# Fitting an antibody to the helices of a DUF721 protein

The site on this DUF721 domain-containing protein from a Bacteroidales bacterium poses a problem of mixed chemistry. Its helices display greasy side chains close to lysines, acids and hydroxyl groups, so an antibody must cover nonpolar surface without stranding polar groups that were content in water. Every structure and binding effect here is computed, and nothing has been measured.

The target sequence is: MSRHNIKSLGDAINEFIHEHKLEEKIYEVKIIDEWKKIMGHNVSILTQSITLKNGKLTITLKSSVLRNELQMSKQRVITIINSYLGQSVVKDIIFK

The starting antibody Fv is: VH: EVKLEESGGGLVQPGGSMKLSCAASGFDISIYIFDWVRQSPEKGLEWVAEIEPPFILGAIHYAESVKGRFTVSRDDSKSSVYLQMNSLRAEDTGIYYCSGRGFKYWGQGTLVTVSA VL: QVVLTQSPGIMSASPGEKVTITCSASSSVSYMYWFQQKPGTSPKLWIYSTSNLASGVPARFRGSGSGTSYSLTISRMEAEDAATYYCQQDSGDTYTFGGGTKLEIK

The two are predicted to dock like this:
Amino acid sequence: MSRHNIKSLGDAINEFIHEHKLEEKIYEVKIIDEWKKIMGHNVSILTQSITLKNGKLTITLKSSVLRNELQMSKQRVITIINSYLGQSVVKDIIFK
Amino acid sequence: EVKLEESGGGLVQPGGSMKLSCAASGFDISIYIFDWVRQSPEKGLEWVAEIEPPFILGAIHYAESVKGRFTVSRDDSKSSVYLQMNSLRAEDTGIYYCSGRGFKYWGQGTLVTVSA
Amino acid sequence: QVVLTQSPGIMSASPGEKVTITCSASSSVSYMYWFQQKPGTSPKLWIYSTSNLASGVPARFRGSGSGTSYSLTISRMEAEDAATYYCQQDSGDTYTFGGGTKLEIK
């Protein structure tokens, strides 16, 4: 902790929250940019959107068959994504 | 700790066949995409083939120069990826690399020489 | 298929010099990847998704570009940076590599 606490506790909390929101957005962009390398060509073209919020990754898919397949392999998807990120950022996935 | 090791290269006559193996250790290959890449002095780096794990539809893709002659396969229970090469030509000569996880992991390569 | 043309084919740079290697695509691509290779070793992923440095890559490296024009820049050349650099694109279901740029230290 800082020995010279000039900022209020409220200011320190807000800076922490801002930094973590920016960090999570950076990981979201990395997942989007690497999506084809992670999940392959066919999954990539069938993916409509990817968002990351509070450790939950929401993946919207154009195919119900693919959605069912990935849902049955959710832990594998979490593992491969976090492996590409180098950190355990994704805690859960919602397939829509 | 992560290791890929290619084997099966050597000298072969034009029109011949050869099967390359890529043995993986230190990680679970069942969730990763694998590629074969070759290198020669004349052409530099040239992508050859890709195989996806089954849980993401298991798609297989080939470079146009090898379609119909090469077959990529995987056996996840043996932590191995294979490249069956048929109807080999002189232009197929090169060092063949196995690469995984979005080209992050590379083996050291195995030399394939196609010469009469 | 997308053809990648790297320029220059060979170049030399003195220590501390800024280095720029270019990669031109025959049609627009979404991302560019860069690999470093030293003699007798396998290629190493160096820059992924255009601008992200792979693990262990020094901060003096930068990737940039879009569409058909991409570059790898070294802000201050060091002797260990001497190597061959390849660009790669992955549009569609195939990949192509550039012809390589051999970077030598003066």

Numbering runs sequentially along each chain and follows no antibody scheme. Antibody residues are marked heavy-chain or light-chain, and all others belong to the target. Each mutant is made from the incumbent, the best design so far, and compared with it.

## The heavy-chain loops across the helices

Changing R to K at heavy-chain position 101 is predicted to strengthen binding. In this CDR-H3 position, arginine hydrogen bonds to the side chain and backbone of S83 and rests against Y84. Lysine does the same and also packs on S83, perhaps because its slimmer tip fits more closely. This mutant becomes the incumbent.

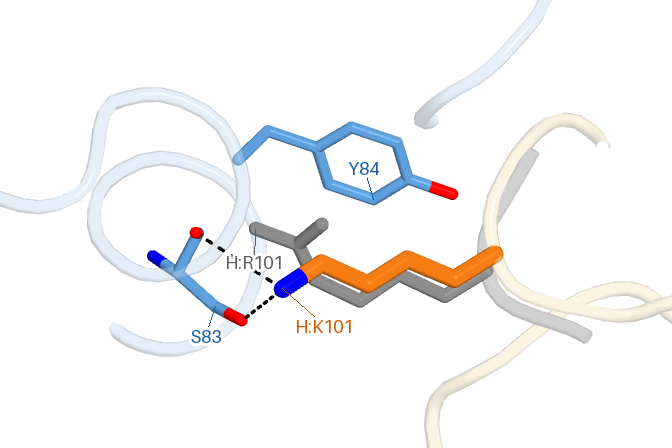
R to K at heavy-chain position 101 beside target S83 and Y84, with the old side chain gray, the new one orange and target residues blue, as in all close-ups. These views use one predicted model apiece and draw its polar contacts as dashes; the text goes by what most predictions agree on, which may be fewer bonds.

With I to V at heavy-chain position 31 and L to D at heavy-chain position 57, predicted affinity falls sharply. The isoleucine in CDR-H1 lies against I80 and the leucine in CDR-H2 against L66, but the mutant yields no reliable complex. Shortening one greasy side chain or charging the other could be responsible, and the pair cannot tell us which.

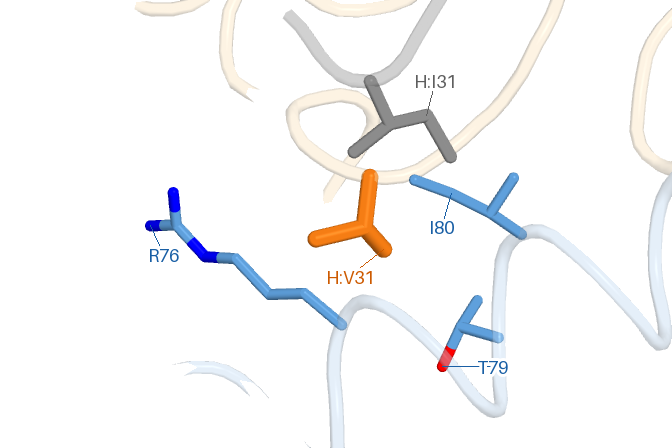
I to V at heavy-chain position 31, with target R76, T79 and I80.

L to M at heavy-chain position 57 leaves predicted binding about the same. Methionine takes over the contact with L66, suggesting that either flexible, nonpolar side chain serves. The incumbent keeps its leucine.

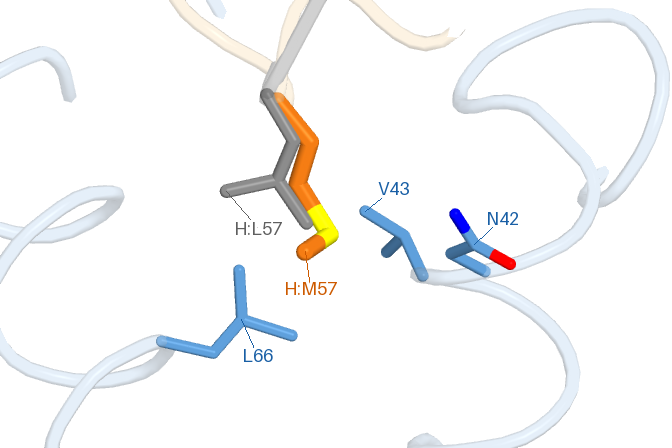
L to M at heavy-chain position 57, with target N42, V43 and L66.

I to Y at heavy-chain position 33 brings a large predicted loss. This CDR-H1 isoleucine only grazes the stretch from K36 to G40, and with tyrosine the complex cannot be placed with confidence. A lightly touching residue may still have no room to grow.

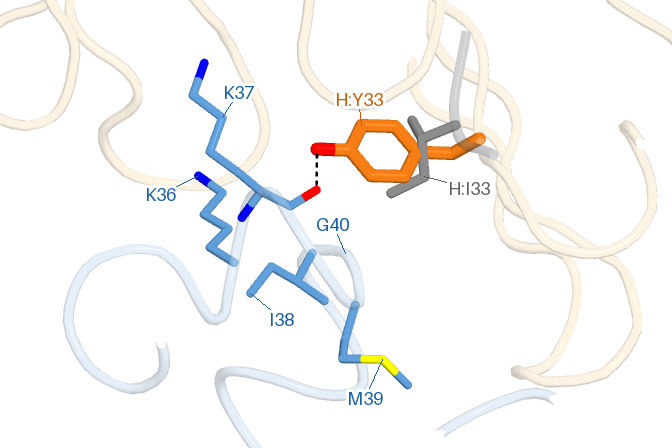
I to Y at heavy-chain position 33, with target K36 through G40.

Changing K to T at heavy-chain position 101 is predicted to weaken binding greatly. Threonine gives up the hydrogen bonds to S83 and hardly reaches Y84. Y84 also loses its packing with heavy-chain Y32 and its hydrogen bond to the backbone of heavy-chain G102. A short, branched side chain seems unable to hold this corner together, despite new packing elsewhere.

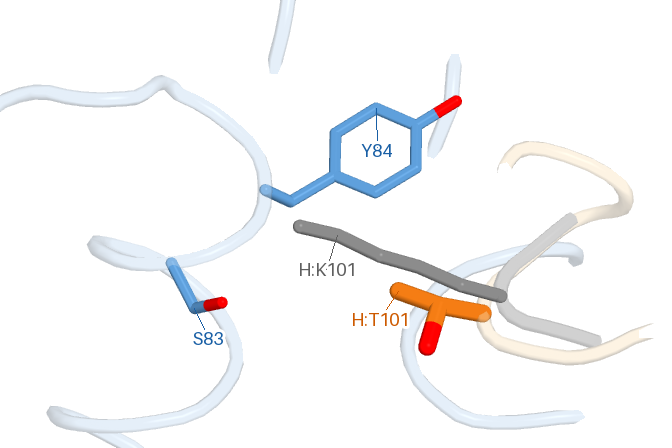
K to T at heavy-chain position 101, with target S83 and Y84.

I to L at heavy-chain position 56 makes no appreciable difference to predicted affinity. Either isomer sits against M39 from CDR-H2, so the position of the branch appears unimportant. Isoleucine stays.

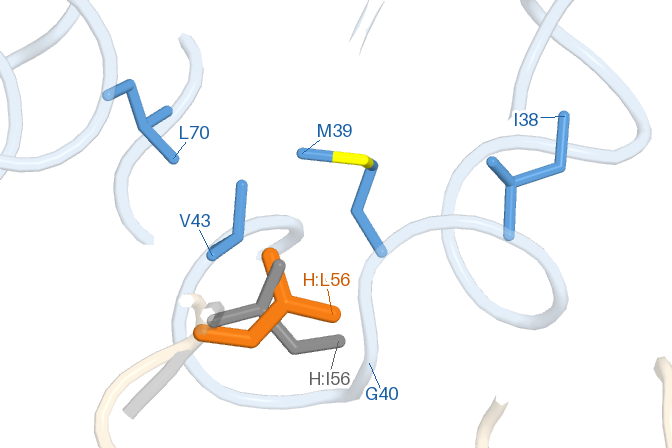
I to L at heavy-chain position 56, with target I38, M39, G40, V43 and L70.

Together, K to E at heavy-chain position 101 and F to V at heavy-chain position 103 are predicted to diminish binding severely. Glutamate keeps only a hydrogen bond to the S83 side chain. A carboxylate cannot donate to a backbone carbonyl as lysine can. Valine largely withdraws from K37, where phenylalanine packed, and heavy-chain Y32 and G102 again lose Y84. Either change could account for the result.

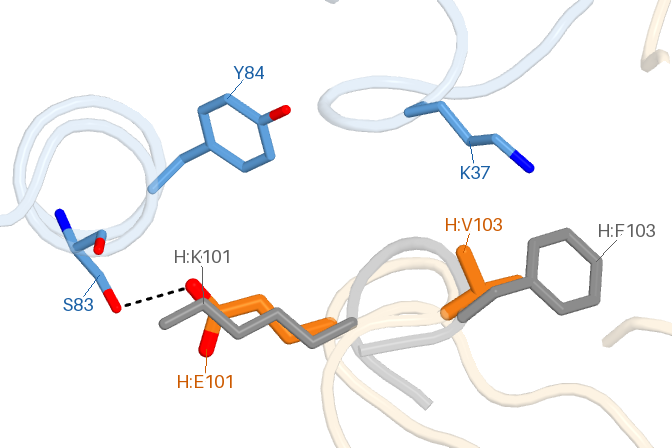
K to E at heavy-chain position 101 and F to V at heavy-chain position 103, with target K37, S83 and Y84.

Predicted affinity falls with Y to W at heavy-chain position 32. Tyrosine, in CDR-H1, packs on I80 and Y84 and hydrogen bonds to S83. Tryptophan touches I80 and S83 but loses the hydrogen bond and Y84, and heavy-chain G102 lets go of Y84 too. The larger ring apparently cannot replace a well-placed hydroxyl.

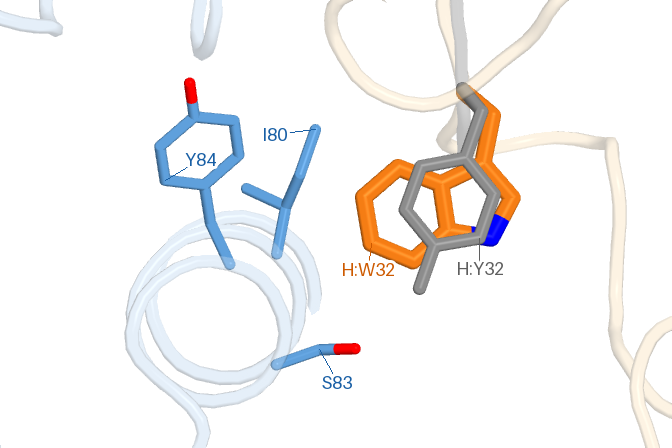
Y to W at heavy-chain position 32, with target I80, S83 and Y84.

G to D at heavy-chain position 102 is predicted to weaken binding drastically. Glycine offers its backbone to Y84 for a hydrogen bond, whereas the aspartate mutant has no dependable bound arrangement. An added side chain may crowd the interface or restrict the bend of CDR-H3.

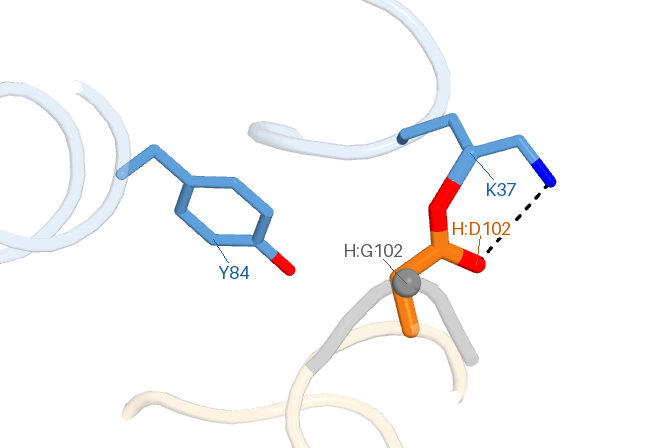
G to D at heavy-chain position 102, with target K37 and Y84.

A large predicted loss follows I to P at heavy-chain position 31. Proline still touches I80, though heavy-chain Y32 leaves that residue and heavy-chain F55 gains it. These shifts explain little, but proline's constrained backbone may distort CDR-H1.

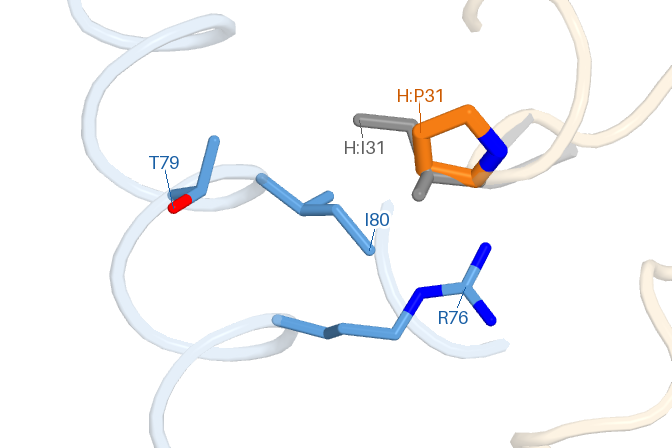
I to P at heavy-chain position 31, with target R76, T79 and I80.

With I to W at heavy-chain position 31, predicted affinity drops steeply. Tryptophan lies on R76 and T79 instead of I80, and the hydrogen bond between heavy-chain G102 and Y84 disappears. The bulky ring may be nudging the loops out of register.

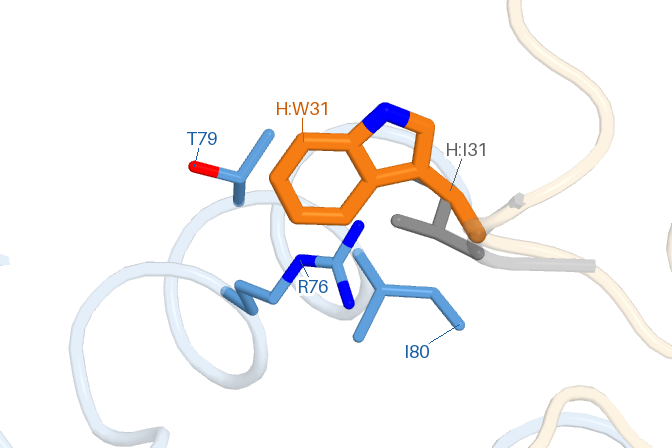
I to W at heavy-chain position 31, with target R76, T79 and I80.

Combining L to P at heavy-chain position 57 with K to N at heavy-chain position 101 is predicted to diminish binding. Proline retains L66 and adds E69, while asparagine only brushes S83 and Y84. Heavy-chain Y32 and G102 lose Y84, and light-chain Y33 loses K37. The pattern around Y84 recalls the threonine mutant, although neither change is isolated here.

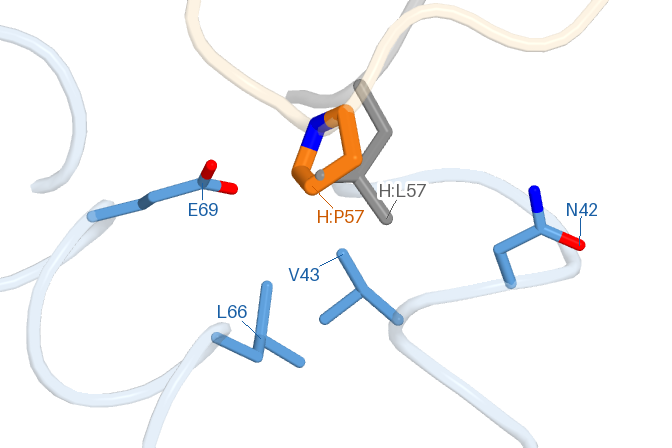
L to P at heavy-chain position 57, with target N42, V43, L66 and E69.

## The light chain near K36, K37 and H41

D to Q at light-chain position 93 is essentially neutral for predicted binding. Both side chains rest on H41 from CDR-L3, so this contact does not seem to need a negative charge. The aspartate is retained.

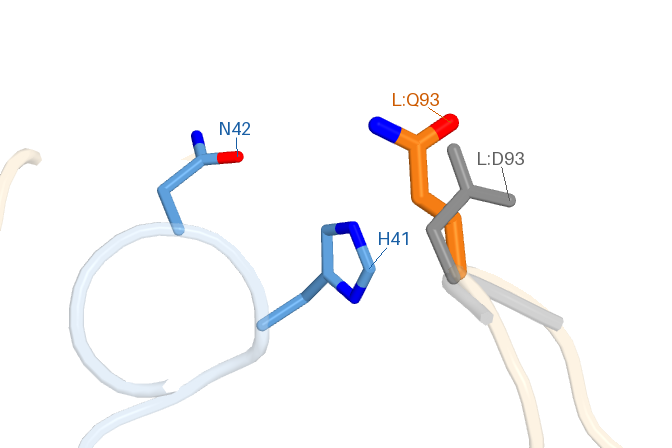
D to Q at light-chain position 93, with target H41 and N42.

D to S at light-chain position 90 is predicted to boost binding. This CDR-L3 aspartate forms a salt bridge with K37 and a backbone hydrogen bond to K36. Serine gives up the salt bridge but hydrogen bonds to K36, while light-chain Q88 gains a hydrogen bond to K37 and heavy-chain I31 picks up T79. Taking a carboxylate out of water is costly, so neutral partners may be the better bargain for these lysines. The new incumbent carries light-chain S90 and heavy-chain K101.

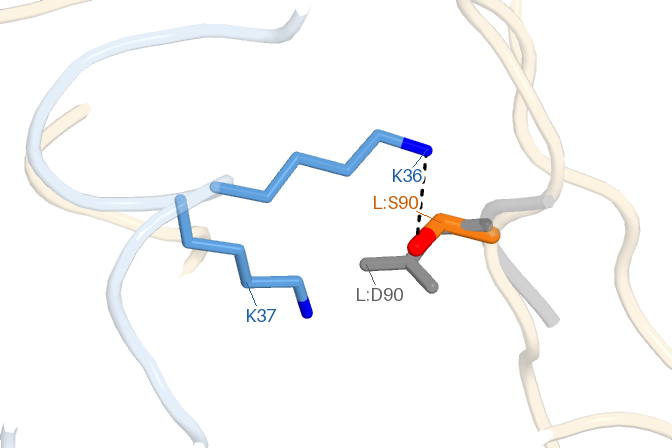
D to S at light-chain position 90, with target K36 and K37.

## The heavy chain from I38 to Y84

K to R at heavy-chain position 101, paired with G to S at heavy-chain position 102, produces a large predicted loss. Arginine keeps the hydrogen bonds to S83 but no longer packs on Y84. Serine trades glycine's hydrogen bond to Y84 for one to the K37 backbone, and packs on both residues. Heavy-chain Y32 stops packing on S83, and light-chain S90 loses its bond to K36. This mutant alone cannot apportion the blame.

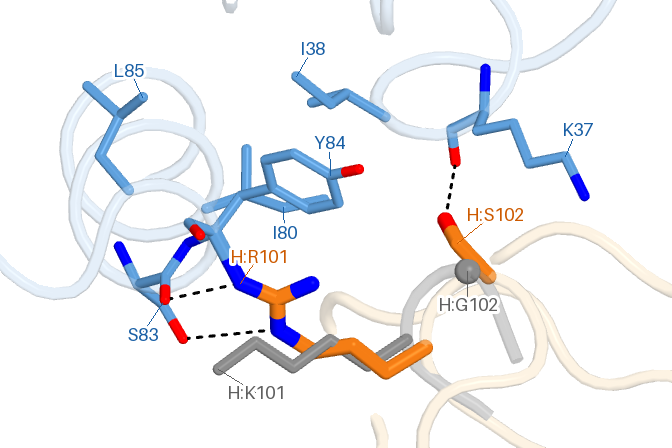
K to R at heavy-chain position 101 and G to S at heavy-chain position 102, with target K37, I38, I80, S83, Y84 and L85.

On its own, K to R at heavy-chain position 101 is predicted to weaken binding greatly. Arginine reproduces lysine's contacts, and only the packing of heavy-chain Y32 on S83 is lost, which hardly explains so large an effect. The direction agrees with the first mutant, and the serine in the preceding pair is not needed for a large predicted loss.

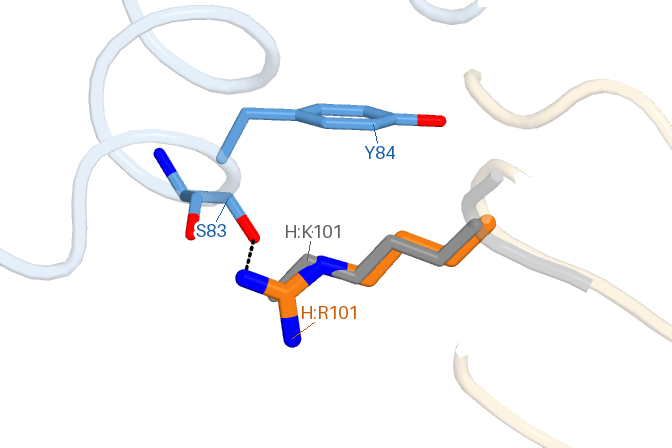
K to R at heavy-chain position 101, with target S83 and Y84.

With I to L at heavy-chain position 31 and P to Y at heavy-chain position 53, predicted affinity rises. Leucine keeps T79 and exchanges R76 and I80 for S83. In CDR-H2, where proline had no lasting contact, tyrosine packs on M39 and I80 and hydrogen bonds to the I38 backbone. Its ring and hydroxyl plausibly suit a greasy patch edged by exposed backbone.

The neighbours rearrange as well. Heavy-chain Y32 gains a bond to the S83 backbone, heavy-chain I33 meets M39, and heavy-chain E52 meets G40. Meanwhile heavy-chain Y32, I56 and L57 stop packing on I80, M39 and L66, respectively. The credit belongs to the pair, and both changes enter the incumbent.

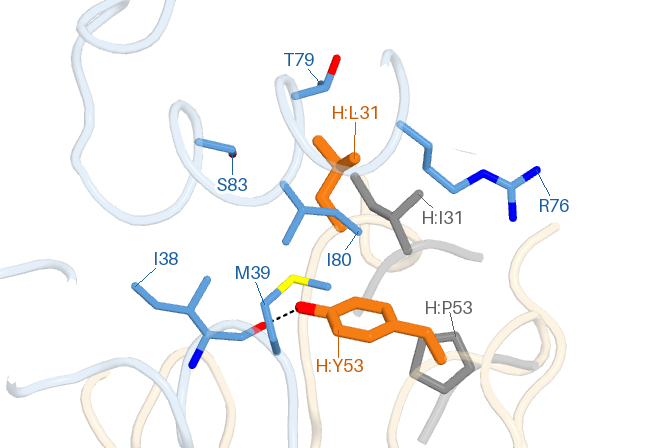
I to L at heavy-chain position 31 and P to Y at heavy-chain position 53, with target I38, M39, R76, T79, I80 and S83.

Y to K at heavy-chain position 32 is predicted to diminish binding sharply. Tyrosine packs on S83 and hydrogen bonds to its side chain and backbone, whereas lysine scarcely touches it. Heavy-chain L31 also leaves S83, and heavy-chain L57 loses a backbone bond to N42. New backbone bonds to S83 and Y84 from heavy-chain K101 and K104 do not compensate. As with tryptophan, the missing feature seems to be a hydroxyl held in place by a ring.

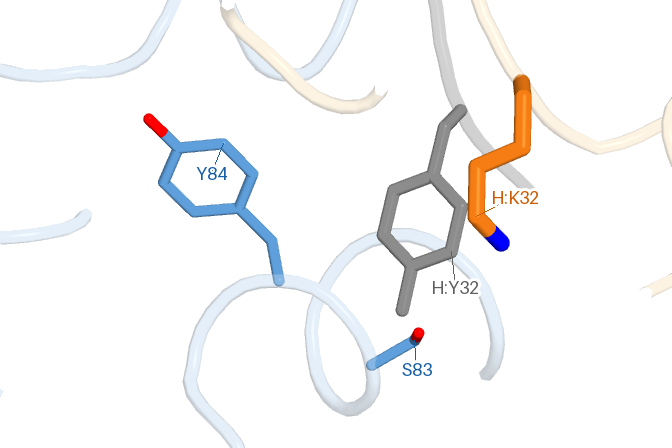
Y to K at heavy-chain position 32, with target S83 and Y84.

## What this surface asks of an antibody

The best design carries heavy-chain L31, Y53 and K101 with light-chain S90. It is predicted to bind far more strongly than the starting antibody, and its interface is modelled with confidence.

Its sequence is: VH: EVKLEESGGGLVQPGGSMKLSCAASGFDISLYIFDWVRQSPEKGLEWVAEIEYPFILGAIHYAESVKGRFTVSRDDSKSSVYLQMNSLRAEDTGIYYCSGKGFKYWGQGTLVTVSA VL: QVVLTQSPGIMSASPGEKVTITCSASSSVSYMYWFQQKPGTSPKLWIYSTSNLASGVPARFRGSGSGTSYSLTISRMEAEDAATYYCQQSSGDTYTFGGGTKLEIK

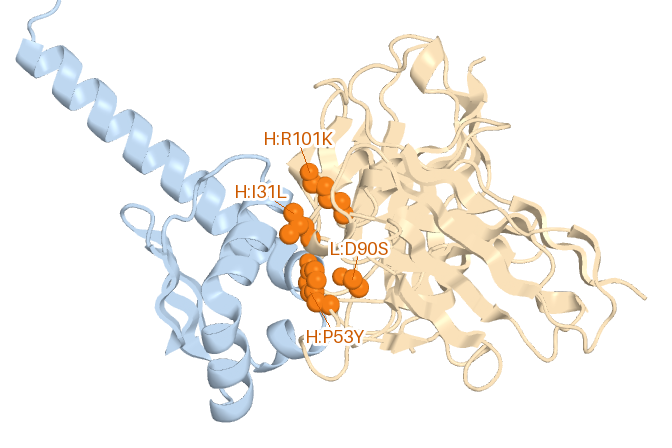
The whole final complex, with the target pale blue, the antibody pale orange and side chains that differ from the start as orange spheres.

Around S83 and Y84, the predictions favor tyrosine at heavy-chain position 32 and lysine at heavy-chain position 101. That lysine ends up simply packing on Y84, so its long, slim shape may matter as much as its hydrogen bonding. Glycine remains the safest choice at heavy-chain position 102, although its bond to Y84 is absent from the final model.

Over M39 and the helix running from S73 to S83, they favor the pairing of heavy-chain L31 and Y53, alongside heavy-chain F55 on S73, R76, V77 and I80. Similar nonpolar side chains appear interchangeable at heavy-chain positions 56 and 57.

Near K36 and K37, they favor a small neutral hydroxyl at light-chain position 90, with the rings of heavy-chain F103 and light-chain Y33 lying on K37. Light-chain Y31, Y33 and S49 hydrogen bond to the acids D33 and E34, and the backbone of light-chain G92 engages K36 and H41.

The predictions argue against proline or tryptophan at heavy-chain position 31, tryptophan or lysine at 32, tyrosine at 33, threonine or arginine at 101, and aspartate at 102. Extra bulk or an opposite charge is no guarantee of a predicted gain on this surface, where the favored side chains seem to be those that fit while satisfying nearby polar groups.